# Reading a helical binder's interface with a bacterial STAS domain

The surface this binder covers belongs to a bacterial STAS domain-containing protein. It runs along a helix bearing both acidic and nonpolar side chains and extends onto a neighboring methionine-rich patch. The binder, a 72-residue miniprotein, lays its first two helices across it.

The target's sequence is: MPEFSVTTEIRDQPRVVIVRTVGYIDDHAGEKIKKVVQALMEKGEKNFLFSFGGSPVINSTGIACLLEVCEEIGFSLQGKVAFCCLSKAIAEVFRMMGITSVYQIYDQEESALPGFSR

The starting binder's sequence is: NEQQIKILEEEAKMLFKNVLKMYKKGKIDEKARKKFIKLLKKLIRRAKMFPDSPKVKKAAKKFKKLLKILES

In silico complex, binder last:
């Protein structure tokens, strides 16, 4: 099984952290995402775009981890969260969980960036 | 502030409707159940920051009801 990885890129105008993942988003992956995001939140970043193009699936523990992180961004920082590049499987899980009614979902990273404009 | 109240309302609707549904269908394993319990406890604490908000009181009731179900 390929090892799960997470990388980040900070964009300006608008300011947003793009969080890119590769691999299955399970409990372990969710905790890794949480640590990366929390470190950036501590450095003052408020806007996060989760780009899941390298992740074909997510399980229920991954969802729970992700929701915890998203709640922290929104509540603690009043920041914005969006998602992009979802596989068909992840998009269906997001729809069933009601995530699509709370957060914006985009096809591609570049189409999501204007949604973070102030 | 109003954004925090809105987040609590949205989380209450999303979690109560959708997590409960999946839990009743047996689609939430033990690890996920524990993580949702932790999240609900956090949201209940955050709701206490708005003791006079009717919207937050409704959200808190949903969080507590779901928590009780998941812990049973």
């Amino acid at each position: 099984m390929p090892e799960f990885s997470v990388t980040t890129e900070i964009r300006d105008q608008p300011r947003v952290v793009i969080v890119r993942t590769v691999g299955y988003i399970d409990d372990h992956a969710g905790e890794k995402i949480k640590k990366v995001v929390q470190a950036l939140m501590e450095k003052g970043e408020k806007n996060f775009l989760f780009s899941f193009g390298g992740s074909p699936v997510i399980n229920s523990t991954g969802i729970a981890c992700l929701l915890e992180v998203c709640e922290e961004i929104g509540f603690s920082l009043q920041g914005k969260v969006a998602f992009c590049c979802l596989s068909k499987a992840i998009a269906e899980v997001f729809r069933m969980m009601g995530i699509t009614s709370v957060y914006q979902i985009y096809d591609q990273e570049e189409s999501a960036l204007p949604g973070f404009s102030r | 502030n109003e954004q925090q109240i809105k987040i609590l309302e949205e989380e209450a609707k999303m979690l109560f409707k959708n997590v409960l549904k999946m839990y009743k269908k047996g689609k939430i394993d033990e690890k996920a159940r524990k993580k949702f319990i932790k999240l609900l406890k956090k949201l209940i604490r955050r709701a206490k920051m708005f003791p006079d908000s009717p919207k937050v009181k409704k959200a808190a009731k949903k969080f507590k009801k779901l928590l009780k179900i998941l812990e049973s």

Structures and outcomes here are all computed, so every effect on binding is a prediction rather than a measurement. Each mutant carries one or more swaps in the binder, and is made from and compared with the best design so far.

## The acidic helix and the nonpolar patch

Is combining Lys35 to Arg, Lys42 to Tyr and Phe50 to Leu harmful or helpful? Very harmful, the prediction says. On the second helix, Arg35 keeps the salt bridge to target Glu31 and adds one to Glu68, while Leu50, in the following loop, still meets target Phe75. Tyr42, however, gives up lysine's bridge to target Glu68 and merely lies against Glu71 and Glu72. Losing a positive charge beside these acids may be costly, though the first helix also loses contacts near its tip.

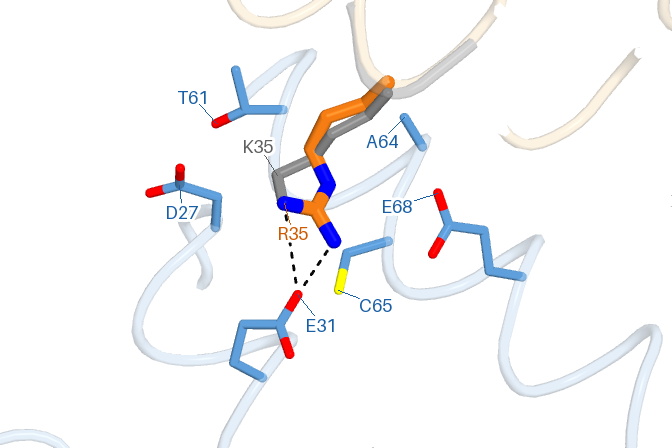
Lys35 to Arg near target Glu31, Ala64 and Glu68, with the old side chain gray, the new one orange and target residues blue. Here and below, any dashes link polar atoms that lie close in one sampled model; the text follows the consensus of the predictions, so the two can differ.

Do Gln4 to Trp, Met14 to Arg and Leu39 to Ile together impair binding? Yes, predicted binding is severely impaired, and the binder can no longer be placed reliably. Gln4 had hydrogen-bonded to the backbone of target Phe75, and Leu39 only grazed the target. Met14, midway along the first helix, had nestled among target Leu67, Gly98, Ile99 and Val102. A charge would suit that greasy site poorly, but the swaps cannot be judged separately.

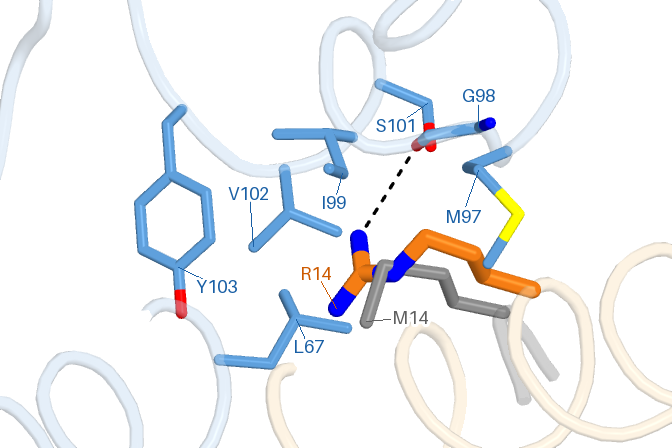
Met14 to Arg, with target Leu67, Gly98, Ile99 and Val102.

What does Met49 to Arg do to the strength of the complex? Nothing notable, in the model. Methionine, at the end of the second helix, rests on target Phe75, whereas arginine hardly reaches it. The contact seems dispensable, perhaps because binder Leu8, Arg46 and Phe50 also surround that ring.

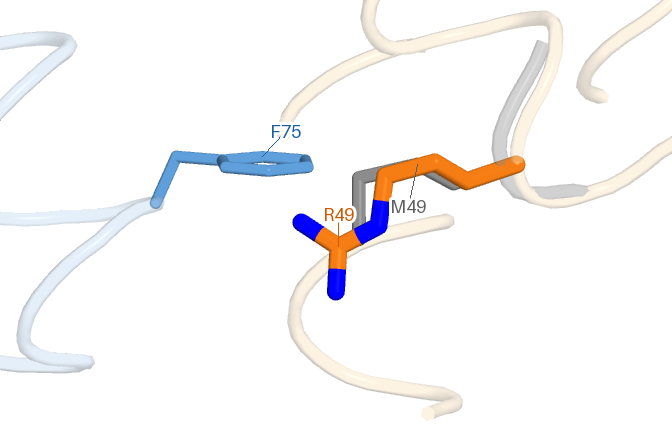
Met49 to Arg beside target Phe75.

Is the combination of Leu8 to Trp, Met14 to Ile and Arg46 to Val harmful or helpful? Apparently very harmful, as no dependable complex is predicted. Leu8 had leaned on target Phe75, and Arg46 had joined a salt bridge to target Glu71 with a hydrogen bond to Ser76. Valine can make neither bond, tryptophan may crowd the ring, and branched isoleucine may fit less well than flexible methionine.

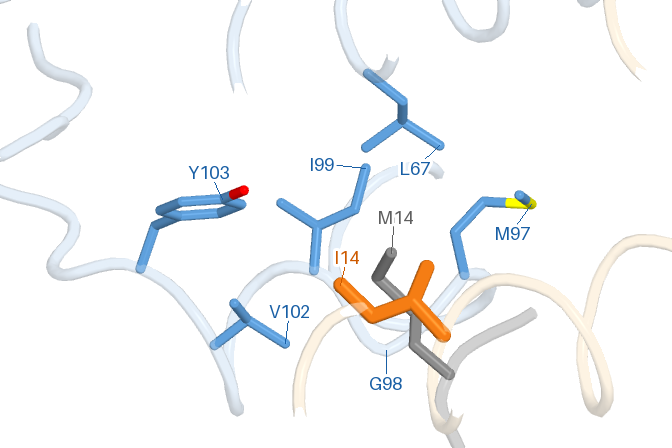
Met14 to Ile among target Leu67, Ile99 and Val102.

Do Gln4 to Val, Leu15 to Tyr and Lys42 to Leu impair binding? Yes, computed binding falls sharply. In the first helix, Tyr15 gains contact with target Leu67, but Val4 cannot hydrogen-bond to the backbone of target Phe75. Leu42 loses the bridge to target Glu68, and binder Glu11 ends up near the like-charged target Glu71. Extra nonpolar contact seems a poor trade for these polar pairings.

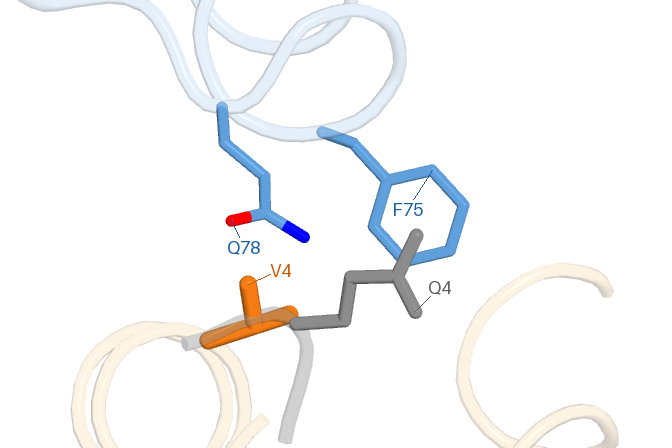
Gln4 to Val beside target Phe75 and Gln78.

What do Met14 to Lys, Asp29 to Tyr and Leu39 to Phe do to the strength of the complex? They are predicted to weaken it greatly, leaving its arrangement uncertain. Asp29, in the loop between the helices, and Leu39 had only brushed the target, and both become bulky rings. Lys14 again brings a charge to methionine's nonpolar site, a plausible but unproven cause.

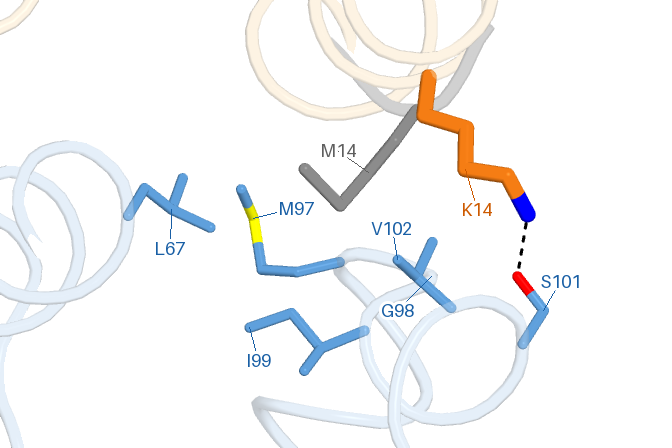
Met14 to Lys, with target Leu67, Gly98, Ile99 and Val102.

## Along the second helix and its neighbors

Is Lys38 to Asp harmful or helpful? Neither, judging by the prediction. Lys38 sits close to target Lys34, and aspartate removes that pairing of like charges without forming a lasting contact. Any repulsion was probably mild, as it often is where water screens the charges.

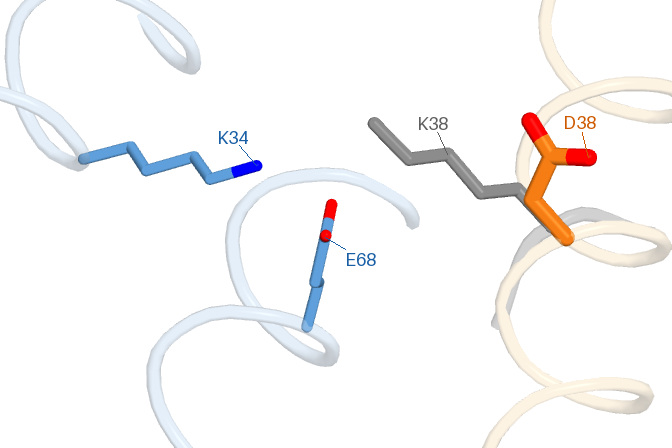
Lys38 to Asp near target Lys34 and Glu68.

Do Phe36 to Trp, Arg46 to Glu and Phe50 to Met impair binding? Yes, heavily, with no trustworthy placement in the model. Phe36 had sat against target Ala64, where a larger ring may not fit, and Phe50 against target Phe75. Glu46 puts a negative charge where arginine paired with target Glu71, likely turning attraction into repulsion.

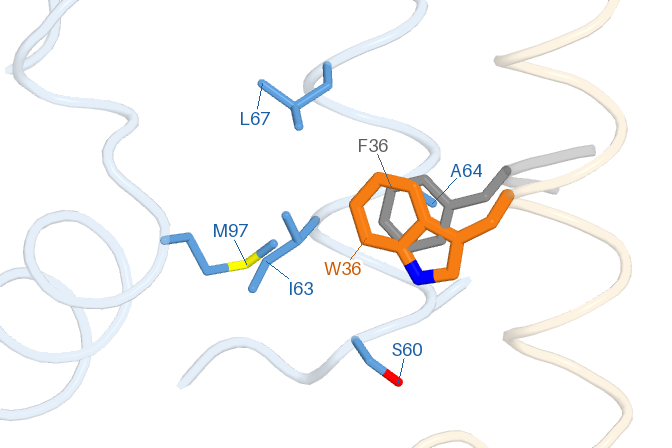
Phe36 to Trp, with target Ile63, Ala64, Leu67 and Met97.

What do Glu10 to Ala, Leu43 to Phe and Arg46 to Tyr do to the strength of the complex? They weaken it, by prediction. Ala10 largely loses touch with target Val102, while Phe43 meets target Glu71 as leucine did. Tyr46 hydrogen-bonds to target Glu71 and Ser76 and still covers Phe75, but cannot form a salt bridge. It may be only a partial substitute for arginine.

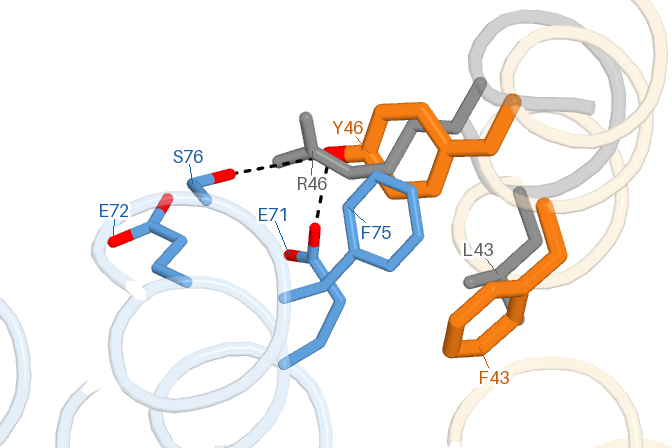
Arg46 to Tyr and Leu43 to Phe, with target Glu71, Phe75 and Ser76.

Is a mutant with Asn1 to His, Asp29 to Leu and Lys35 to Tyr harmed or helped? Greatly harmed, apparently, since modeling finds no convincing complex. Asn1 and Asp29 had been marginal contacts, but Lys35 had stretched across target Ala64 and Cys65 and paired with Glu31. Losing that blend of nonpolar stem and charged tip is the most obvious suspect.

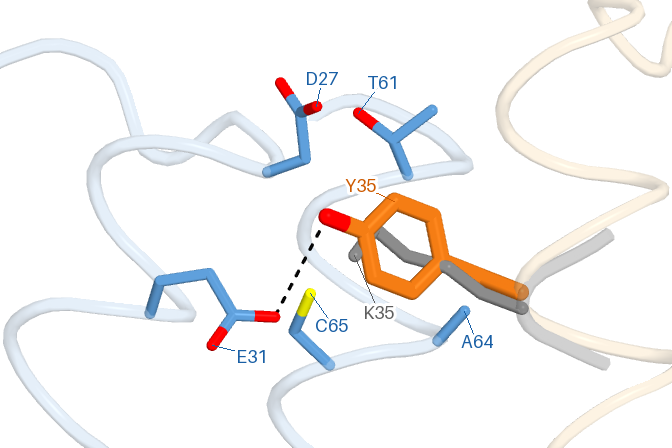
Lys35 to Tyr near target Glu31, Ala64 and Cys65.

Do Asn18 to His, Lys31 to Ser and Phe50 to Tyr impair binding? Yes, binding is expected to suffer. His18, on the first helix, shifts a hydrogen bond from the backbone of target Met97 to that of Met96, and Tyr50 keeps the contact with target Phe75. The clearest loss is early in the second helix, where uncharged Ser31 cannot replace lysine's salt bridge to target Asp27.

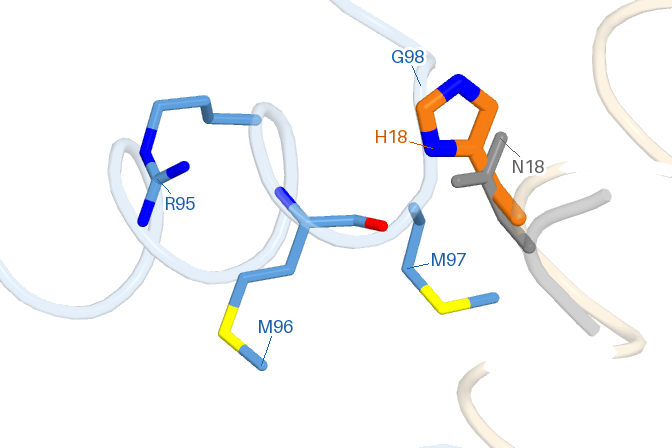
Asn18 to His beside target Met96, Met97 and Gly98.

## The first helix and the connecting loop

What do Asn1 to Ser, Ile7 to Val and Lys21 to Arg do to the strength of the complex? They strengthen the modeled complex, and all three carry forward in the best design so far. Ser1 hydrogen-bonds to target Gln78, which asparagine only skimmed. Val7 touches target Phe75 as well as Gly74, and binder Gln3 gains bonds to the backbone of target Gly74 and Gly79. Arg21 reaches the backbone of target Met96, where lysine had no stable partner. The helix seems better fastened at both ends, though no swap can claim the gain alone.

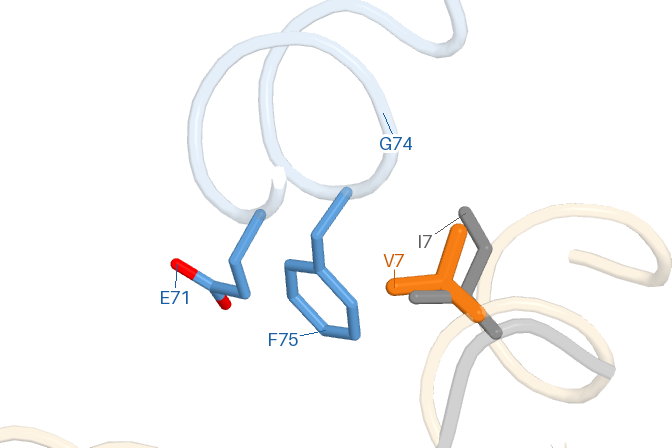
Ile7 to Val, with target Glu71, Gly74 and Phe75.

Is combining Gln3 to Asn, Lys31 to Asn and Met49 to Trp harmful or helpful? Harmful, according to the calculation. The shorter Asn3 loses glutamine's bonds to the backbone of target Gly74, Gln78 and Gly79. Asn31 gives up the bridge to target Asp27, while Trp49 stays on target Phe75. Both mutants lacking Lys31 fare worse, hinting that its charge matters.

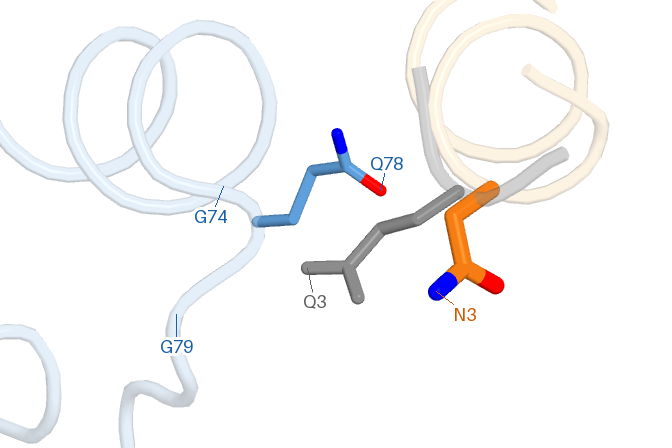
Gln3 to Asn beside target Gly74, Gln78 and Gly79.

Do Glu11 to Tyr, Lys27 to Phe and Ser72 to Ala impair binding? No, predicted binding improves greatly, and this mutant becomes the best design so far. Glu11, hydrogen-bonded to target Tyr103 at the start, by now only brushes Leu67, Glu71 and Tyr103 there. Tyr11 lies against all three, hydrogen-bonding to Tyr103 and to the backbone of the other two. It also removes a negative charge near target Glu71. In the connecting loop, Phe27 bonds through its backbone to target Ser60, while terminal Ala72 stays clear of the interface. Tyrosine looks like the main contributor, though it is not tested alone.

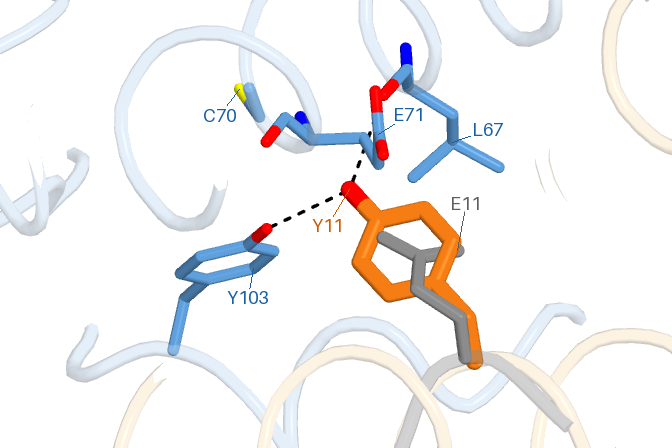
Glu11 to Tyr, with target Leu67, Cys70, Glu71 and Tyr103.

What does Leu20 to Pro do to the strength of the complex? It is predicted to strengthen it, and proline is kept in the best design so far. Neither residue has a lasting target contact, but binder Phe27 now meets target Asn59, and binder Phe36 meets target Met97. Proline tends to bend or break helices, so it may reshape the end of the first helix and seat these rings better. That indirect explanation is tentative.

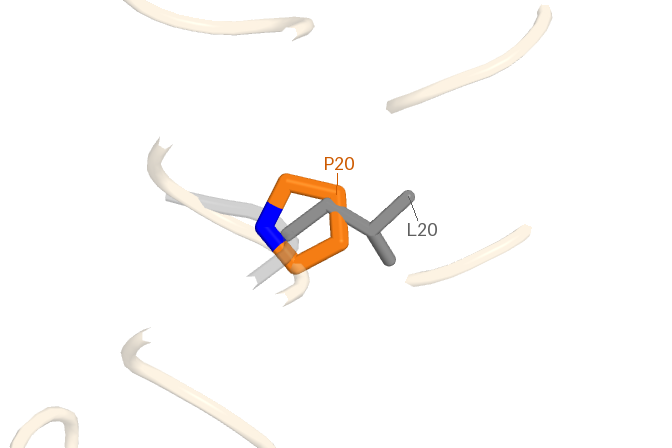
Leu20 to Pro, with no target residue close enough to be drawn.

Is Gln4 to His harmful or helpful? Neither, as modeled, so glutamine stays. Histidine preserves both the contact with target Phe75 and the hydrogen bond to its backbone. Either polar side chain seems able to do this job.

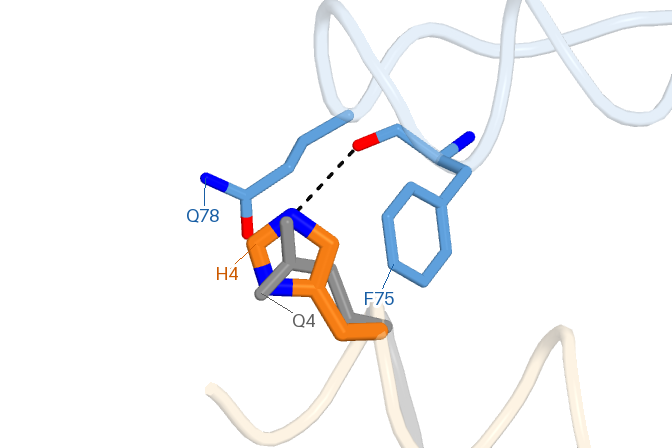
Gln4 to His beside target Phe75 and Gln78.

Do Tyr11 to Phe, Ile28 to Met and Ala32 to Val impair binding? Yes, computed binding declines. Phe11 still lies against target Leu67 and Glu71, but loses the hydrogen bonds and the contact with target Tyr103. Met28 drops a faint loop contact with target Ser60, and Val32 touches target Ser60 and Thr61 as alanine did. This suggests that tyrosine's hydroxyl matters, although the other swaps may contribute.

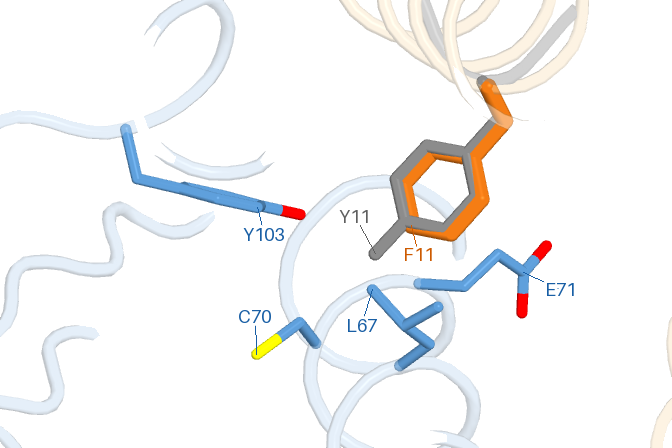
Tyr11 to Phe, with target Leu67, Glu71 and Tyr103.

What does Gln3 to Asn alone do to the strength of the complex? Nothing notable is predicted, and glutamine remains. Asparagine loses the bonds to the backbone of target Gln78 and Gly79, but keeps the one to Gly74 and still touches Gln78. The earlier decline with this swap may therefore owe more to its companions, although the surrounding design has since changed.

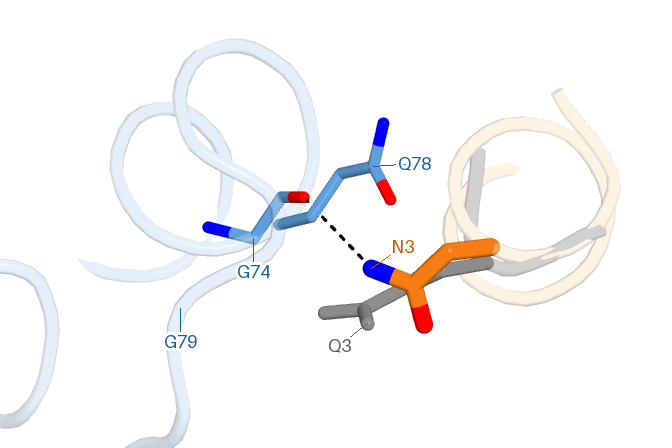
Gln3 to Asn near target Gly74, Gln78 and Gly79.

Is the combination of Met14 to Lys, Ala32 to Arg and Lys42 to Arg harmful or helpful? Very harmful, the model indicates. Arg32 hydrogen-bonds to target Ser60, and Arg42 bridges to target Glu68 and Glu71, where lysine now pairs with Glu71 and Glu72. Lys14, however, touches target Met97 and Gly98 and abandons Leu67, Ile99 and Val102, while the binder's tip loses its bonds to target Gln78. Lysine's charge may keep it out of the nonpolar site and displace the helix.

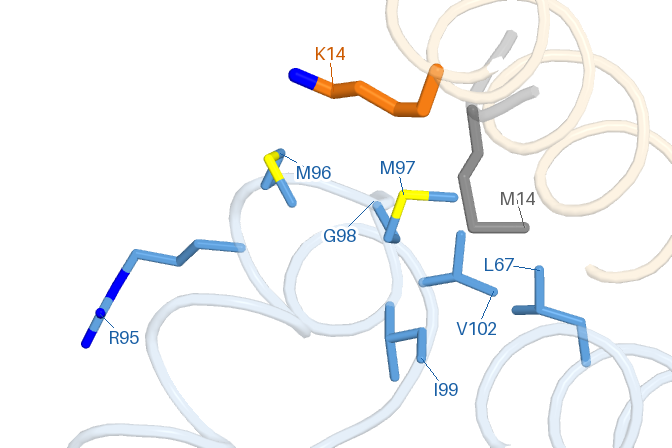
Met14 to Lys, with target Leu67, Met97, Gly98, Ile99 and Val102.

## The whole interface

The best design overall carries Asn1 to Ser, Ile7 to Val, Glu11 to Tyr, Leu20 to Pro, Lys21 to Arg, Lys27 to Phe and Ser72 to Ala. It is predicted to bind far better than the starting binder, and its interface is modeled with confidence.

Its sequence is: SEQQIKVLEEYAKMLFKNVPRMYKKGFIDEKARKKFIKLLKKLIRRAKMFPDSPKVKKAAKKFKKLLKILEA

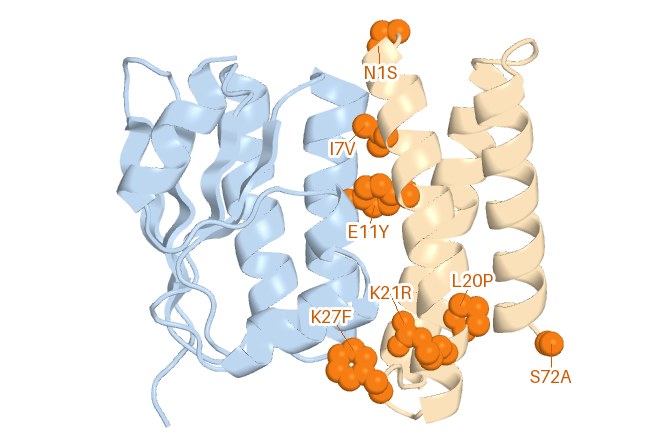
The final complex, with the target pale blue, the binder pale orange and side chains that differ from the start shown as orange spheres.

For this target, the predictions favor a first helix with flexible, nonpolar Met14 among target Leu67, Ile99 and Val102, and with Tyr11 offering both a ring and a hydroxyl near target Tyr103. They favor hydrogen-bonding side chains at positions 1, 3, 4, 18 and 21, and nonpolar cover for target Phe75 from Leu8 and Phe50. Pro20 appears to help indirectly, perhaps by seating Phe27 and Phe36.

On the second helix, they favor long, positive side chains at 31, 35, 42 and 46, facing target Asp27, Glu31, Glu71 and Glu72. Positions 38 and 49 each tolerate a very different residue, and positions 3 and 4 accept conservative polar swaps. The changes to avoid are replacing Met14, especially with a charge, removing the positive charges opposite the target's acids, and dropping the hydroxyl of Tyr11. These warnings all come from mutants with several swaps, so they reflect predicted patterns rather than isolated effects.